Researcher: The target is the Activator of Hsp90 ATPase homologue 1/2-like C-terminal domain-containing protein from the Bacteroidota/Chlorobiota group: MDSFELTCVFPVSASYLYNAWLDSETHSLFTGGMAAIEPRIDSYFTAWNGYITGKIVELDPPKRILMHWRTTDFPAEAENSLLELTLEEISSGCQLTLRHTEIPKGQGSQYLKGWDLHYFIPMKVYFSTLLN

The starting nanobody is: EVQLVESGGGLVQPGGSLRLSCAASGGFSSSALVGWFRQAPGKEREFVAAIRLRNGGTAYADSVKGRFTISADNSKNTAYLQMNSLKPEDTAVYYCAKLEYGRIDDWGQGTLVTVSS

A model of the two together, with the target as the first chain:
Amino acid sequence: MDSFELTCVFPVSASYLYNAWLDSETHSLFTGGMAAIEPRIDSYFTAWNGYITGKIVELDPPKRILMHWRTTDFPAEAENSLLELTLEEISSGCQLTLRHTEIPKGQGSQYLKGWDLHYFIPMKVYFSTLLN
Amino acid sequence: EVQLVESGGGLVQPGGSLRLSCAASGGFSSSALVGWFRQAPGKEREFVAAIRLRNGGTAYADSVKGRFTISADNSKNTAYLQMNSLKPEDTAVYYCAKLEYGRIDDWGQGTLVTVSS
Repeated sequence: MDSFELTCVFPVSASYLYNAWLDSETHSLFTGGMAAIEPRIDSYFTAWNGYITGKIVELDPPKRILMHWRTTDFPAEAENSLLELTLEEISSGCQLTLRHTEIPKGQGSQYLKGWDLHYFIPMKVYFSTLLN
Repeated sequence: EVQLVESGGGLVQPGGSLRLSCAASGGFSSSALVGWFRQAPGKEREFVAAIRLRNGGTAYADSVKGRFTISADNSKNTAYLQMNSLKPEDTAVYYCAKLEYGRIDDWGQGTLVTVSS
């Protein structure tokens, strides 16, 4: 199993980021792919036109989201990975800590790069427009 | 299918400027997110700058912030990277790409920028 942790700072409140992640329209806008997600424990979600699927496991608004998470690149028999987002208010905005564990062996570097390219960069771009 | 073509590279002295262009043959969608990346010999491709065409939101790598400016002209289906105060460390092949999931595996040939005295 592969695992990693990433940290990124965004110029919005933790509450704003929490709600944006869990909103179908906003999640779709910042990734550029269709998402269907709602802030309800045990609900299933999709993102990036179905490439990503999973289930909400725990919610602690606005501080924490725990999800089972997989992609179409997971082996058919693999268990879902575990994705934890923790959000901390800081003076310059919100610090997001993304901990991704139980990843199929050999796929960790793919998702490490993917979070940066397909989530953090697009999210920074999206949130930059809210400062105007 | 949209094809992206980079241009504007060349040889420039340290402290000089260049403007790179990224043209889309089929045009950009209003929601497109366009990015510039670069790869120096023997190094991994790295992020430089990105712009969301619909609203002009931008992001920059720390190494270029304050020196490079990304922009777009939607009437010409073109994104630009204005590179000022160029340093030898900026020498690389520069690529543009549409930053949508599943779309970054289609890199073009790029445009070479060499910063040398």

Where does it sit?

Modeller: Mainly against the target's helical stretch from Leu117 to Ser128, with CDR3 reaching the target's loop residue Trp48. Numbering is sequential along each chain, with no antibody scheme. All structures and effects on binding here are computed, and none is measured.

Researcher: What does the first round, Arg52 to Met in CDR2, do?

Modeller: It is predicted to weaken binding. The arginine lightly touches the target's Leu29, Phe30, Pro122 and Val125, and with methionine the nanobody has no reliable placement. Methionine keeps much of the length, so the charged, hydrogen-bonding tip may be what matters.

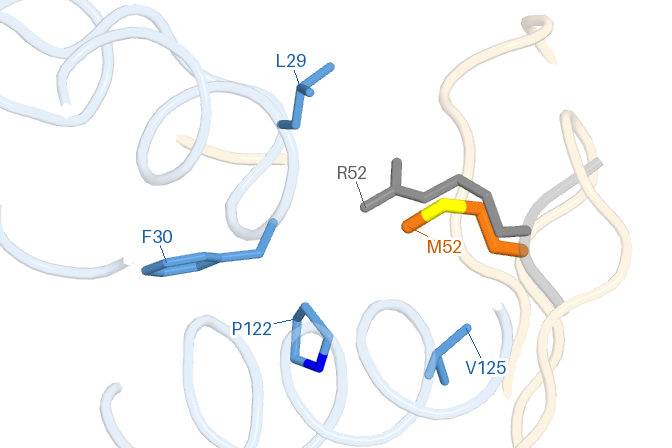
Arg52 to Met near the target's Leu29, Phe30, Pro122 and Val125, with the old side chain gray, the new one orange and target residues blue. The close-ups each come from a single predicted structure, whose polar contacts are dashed; the text counts only contacts that most of the models share.

Researcher: And Arg52 to Val?

Modeller: Predicted binding weakens sharply, again without a dependable pose. Valine gives up both arginine's polar tip and its reach, which may explain the larger loss.

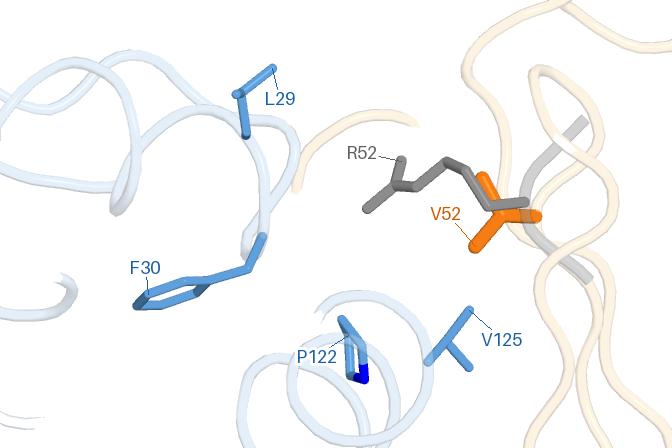
Arg52 to Val beside the target's Leu29, Phe30, Pro122 and Val125.

Researcher: What about Arg52 to Leu, Thr58 to Val and Glu100 to Asn together?

Modeller: They are predicted to weaken binding greatly. Originally, Thr58 in CDR2 makes a backbone hydrogen bond to the target's Ser128, and Glu100 in CDR3 grazes its Trp48 and His118. The variant's placement is uncertain. Losing arginine could suffice, but the mutations cannot be separated.

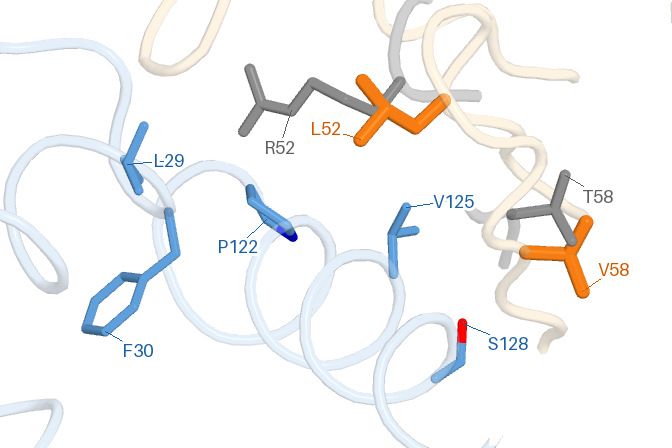
Thr58 to Val and Arg52 to Leu, with the target's Leu29, Phe30, Pro122, Val125 and Ser128.

Researcher: How do Arg52 to Asn, Gly57 to Val and Ile104 to Gln fare?

Modeller: Much weaker binding is predicted. Beforehand, Gly57 in CDR2 skims the target's Val125, Ser128 and Thr129, and Ile104 in CDR3 rests against its His118. No trustworthy pose remains to show which change matters.

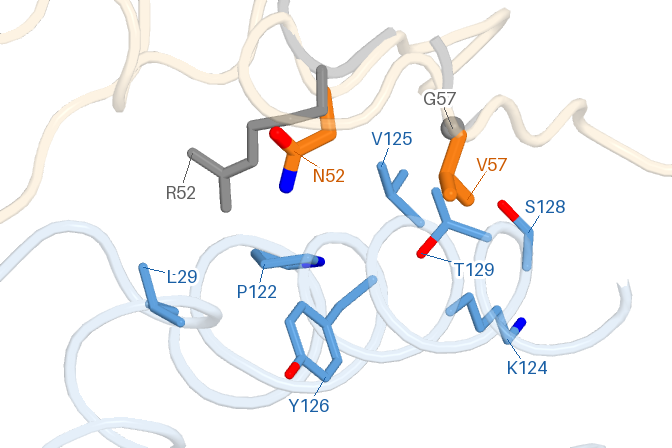
Gly57 to Val and Arg52 to Asn, laid onto the earlier pose, near the target's Leu29, Pro122, Val125, Ser128 and Thr129.

Researcher: What happens with Tyr101 to Asn in CDR3?

Modeller: That is predicted to weaken binding. The tyrosine lies against the target's Trp48, whereas the asparagine variant has no settled pose. A small amide probably cannot replace an aromatic ring beside tryptophan.

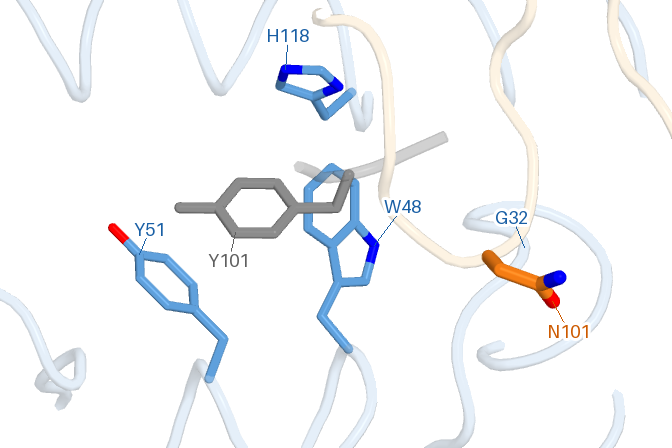
Tyr101 to Asn, laid onto the earlier pose, with the target's Gly32, Trp48, Tyr51 and His118.

Researcher: And Leu33 to Trp, Gly57 to Val and Ala59 to Tyr?

Modeller: The combination is predicted to weaken binding substantially. Leu33 in CDR1 sits against the target's Pro122 and Val125, and Ala59 in CDR2 against its Lys124 and Val125. All three replacements add bulk facing the helix, so crowding is plausible, though the pose is too uncertain to confirm it.

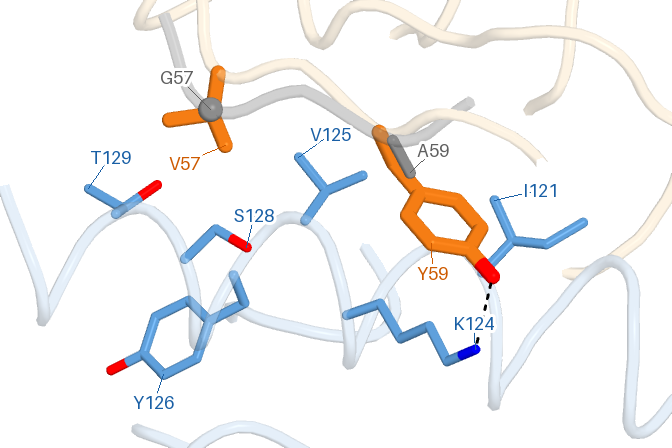
Ala59 to Tyr and Gly57 to Val, near the target's Lys124, Val125, Ser128 and Thr129.

Researcher: What does Leu33 to Tyr do alone?

Modeller: Predicted binding is far weaker, with no convincing placement. Leucine's compact branch may fit the target's Pro122 and Val125 in a way a long, rigid ring cannot.

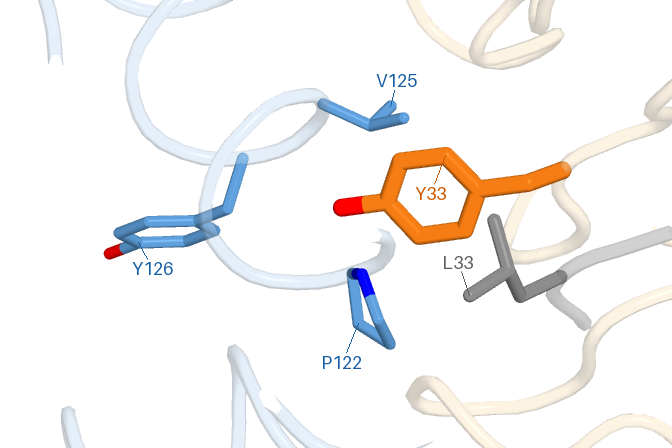
Leu33 to Tyr beside the target's Pro122, Val125 and Tyr126.

Researcher: And Ala50 to Val in CDR2?

Modeller: It too is predicted to weaken binding greatly. Alanine just touches the target's Ile121 and Val125, and valine leaves the pose unresolved. There may be little room beyond a methyl group, so the starting design remains the running best.

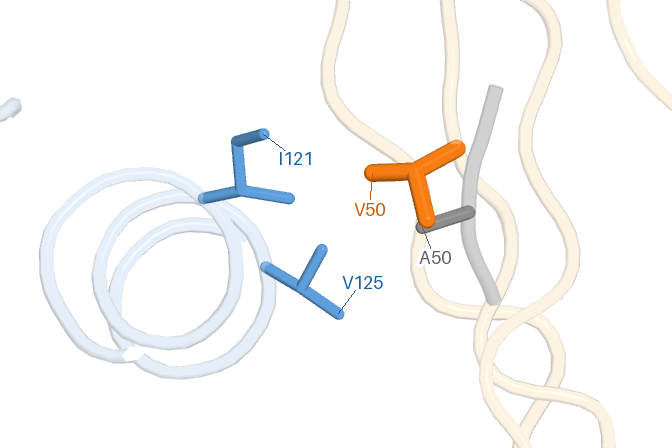
Ala50 to Val beside the target's Ile121 and Val125.

Researcher: What about Arg103 to Trp in CDR3?

Modeller: This mutation is predicted to strengthen binding and is carried forward. Arginine has no consistent target contact, while tryptophan nestles against the target's Tyr51, Gly114 and His118. The binder's Gly102 also gains a backbone hydrogen bond to that histidine. The broad indole ring probably suits these aromatic neighbours and the space beside the target's glycine.

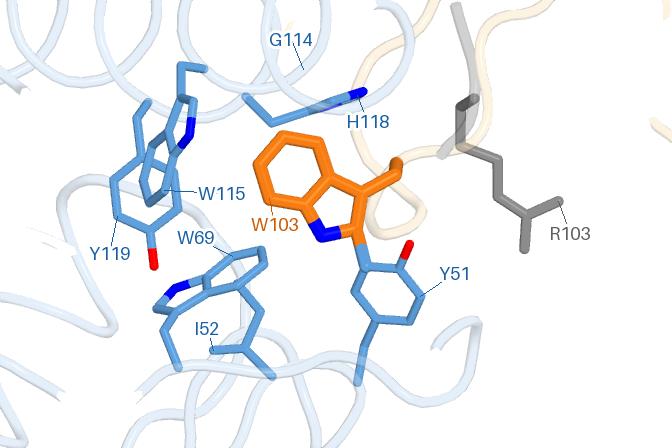
Arg103 to Trp, with the old binder laid onto the new pose, among the target's Tyr51, Trp69, Gly114, Trp115 and His118.

Researcher: On that design, what does Leu33 to Met do?

Modeller: Binding is predicted to weaken considerably. Methionine retains the contacts with the target's Pro122 and Val125 and adds its Ile121, so the contacts do not explain the loss. Leucine's particular shape may matter.

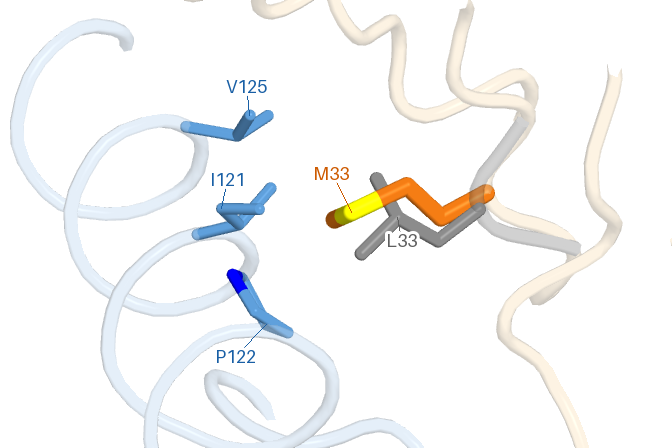
Leu33 to Met against the target's Ile121, Pro122 and Val125.

Researcher: And Glu100 to Asp?

Modeller: It is predicted to strengthen binding, giving a new running best. Both acids merely brush the target's Trp48, so the contacts leave the gain unexplained.

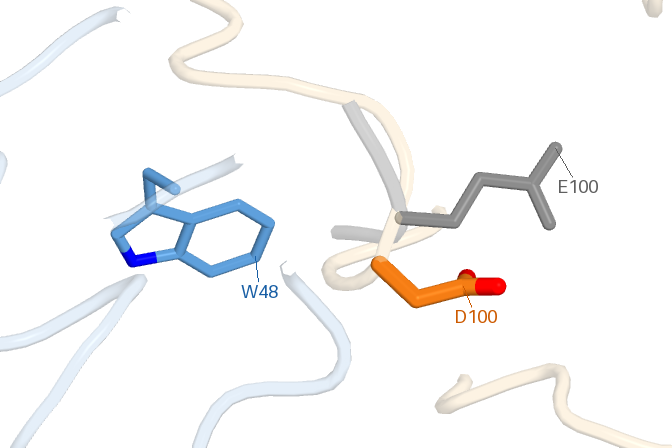
Glu100 to Asp near the target's Trp48.

Researcher: How does Leu99 to Gly in CDR3 fare?

Modeller: The prediction is much weaker binding. Leucine rests on the target's Ile121 and makes a backbone hydrogen bond to its His118, while glycine holds no lasting contact. The pose shifts: the binder's Tyr101 meets the target's Gly32, and the binder's Gly102 loses its bond to the target's His118. Leucine may anchor the loop.

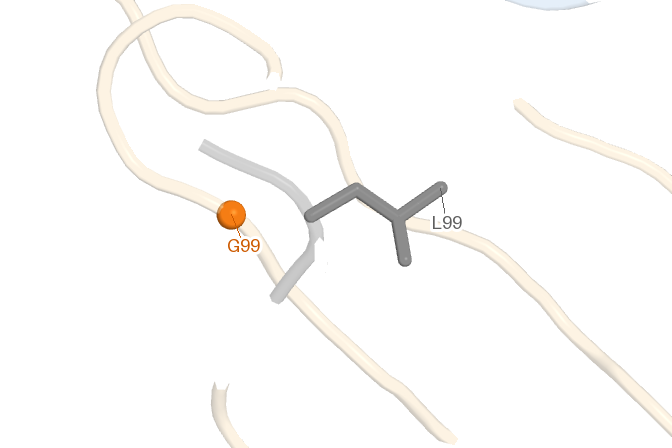
Leu99 to Gly, with the old binder laid onto the new pose and no target residue close enough to draw.

Researcher: And Leu99 to Asp?

Modeller: This is also predicted to weaken binding heavily. Aspartate only grazes the target's Trp48, Leu117 and His118, losing both the packing and the backbone bond. Both substitutions suggest a need for a hydrophobic side chain here.

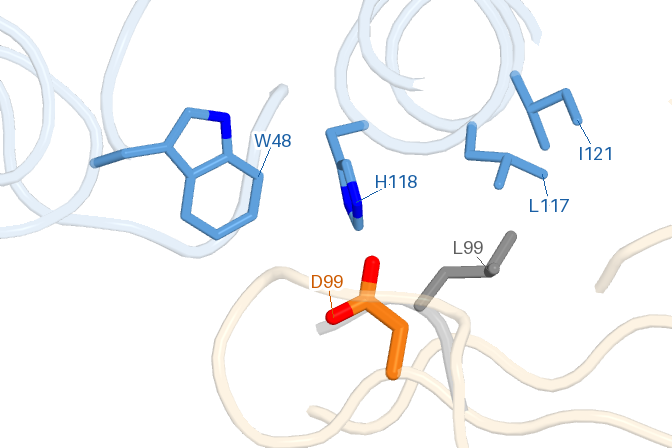
Leu99 to Asp near the target's Trp48, Leu117, His118 and Ile121.

Researcher: What about Gly57 to His?

Modeller: Predicted binding is essentially unchanged, and the mutation is not kept. Where glycine skims the helix, histidine packs against and hydrogen-bonds to the target's Thr129. Exposure to water may make that bond worth little.

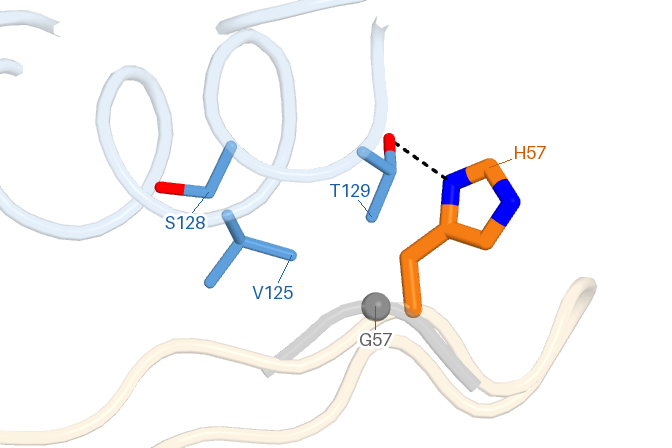
Gly57 to His beside the target's Val125, Ser128 and Thr129.

Researcher: What do Gly102 to Asn, Ile104 to Ser and Asp105 to Glu do together in CDR3?

Modeller: They are predicted to strengthen binding greatly, and all join the running best. Asn102 hydrogen-bonds to the target's Asn49, replacing glycine's backbone bond to its His118. Ser104 keeps the backbone bond that isoleucine makes to that histidine in the preceding design. Aspartate has no stable contact, but the longer Glu105 lies against the target's Leu117 and hydrogen-bonds to its His118. The binder's Trp103 also reaches the target's Trp115. Better polar pairing may seat the loop more snugly, but no single mutation can take the credit.

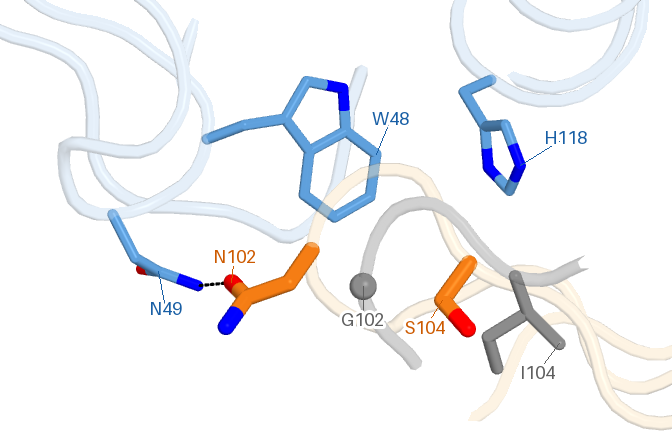
Gly102 to Asn and Ile104 to Ser, with the target's Trp48, Asn49 and His118.

Researcher: And Tyr101 to His, Ser104 to Pro and Glu105 to Gln?

Modeller: That set is predicted to weaken binding severely. His101 brushes the target's Trp48, as tyrosine now does. Pro104, which lacks a backbone NH, loses the bond to the target's His118 and only grazes its Asp73. Gln105 stays against the target's Leu117 but also loses the histidine bond. The binder's Arg52 loses a hydrogen bond to the backbone of the target's Thr31. The binder's Leu99 and Trp107 gain packing on the target's Ile121 and Leu117 respectively, apparently without compensating. The individual effects remain unknown.

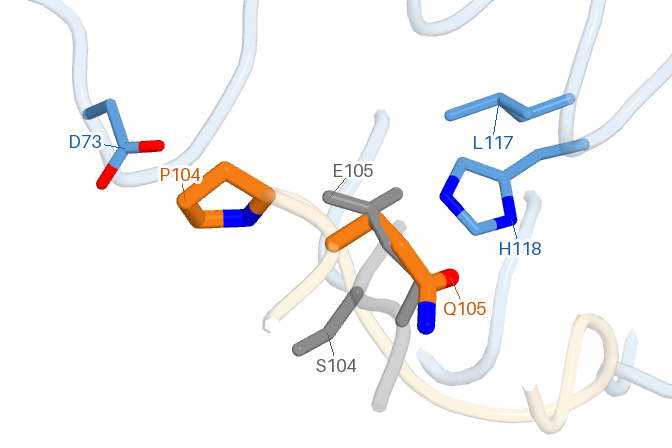
Glu105 to Gln and Ser104 to Pro, with the target's Asp73, Leu117 and His118.

Researcher: What about Tyr101 to Phe?

Modeller: Predicted binding stays about level, so tyrosine is retained. Phenylalanine still brushes the target's Trp48 and also its Asn49, while the binder's Trp103 loses contact with the target's Tyr111. The hydroxyl seems dispensable.

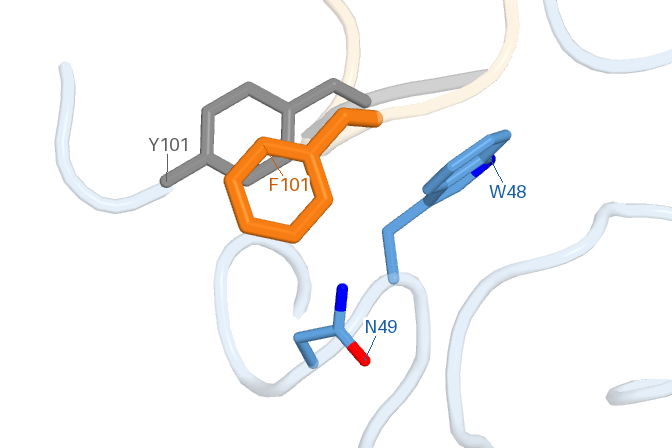
Tyr101 to Phe near the target's Trp48 and Asn49.

Researcher: Which design is best overall?

Modeller: The one carrying Glu100 to Asp, Gly102 to Asn, Arg103 to Trp, Ile104 to Ser and Asp105 to Glu. It has a confidently modelled interface and is predicted to bind far more strongly than the start: EVQLVESGGGLVQPGGSLRLSCAASGGFSSSALVGWFRQAPGKEREFVAAIRLRNGGTAYADSVKGRFTISADNSKNTAYLQMNSLKPEDTAVYYCAKLDYNWSEDWGQGTLVTVSS

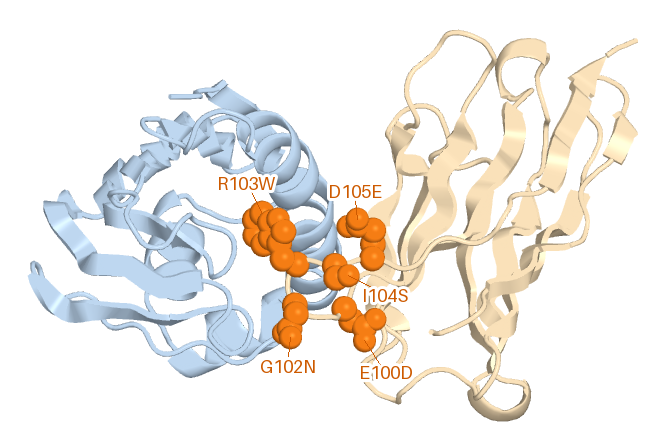
The final complex, with the target pale blue, the binder pale orange and side chains that differ from the start as orange spheres.

Researcher: So what does this target want from a binder?

Modeller: The predictions favor a close hydrophobic fit along its helix from Leu117 to Val125, supplied by the binder's Leu33, Ala59 and Leu99 and framework Phe37 and Phe47. Binder position 50 is best left small, and position 52 as arginine, which in the final model hydrogen-bonds to the backbone of the target's Phe30 and Thr31.

In CDR3, they favor Asp100, tyrosine or phenylalanine at 101, and Trp103 in the aromatic pocket that includes the target's Trp48, Tyr51, Trp69, Trp115 and Tyr119. Polar partners complete the fit, with the binder's Asn102, Ser104 and Glu105 supported as a group: the first pairs with the target's Asn49, while Glu105 and backbone bonds at 99 and 104 hold its His118.

They argue against enlarging binder positions 33 or 50, replacing Arg52, stripping the hydrophobic side chain from 99 or the ring from 101, and disrupting the bonds to the target's His118.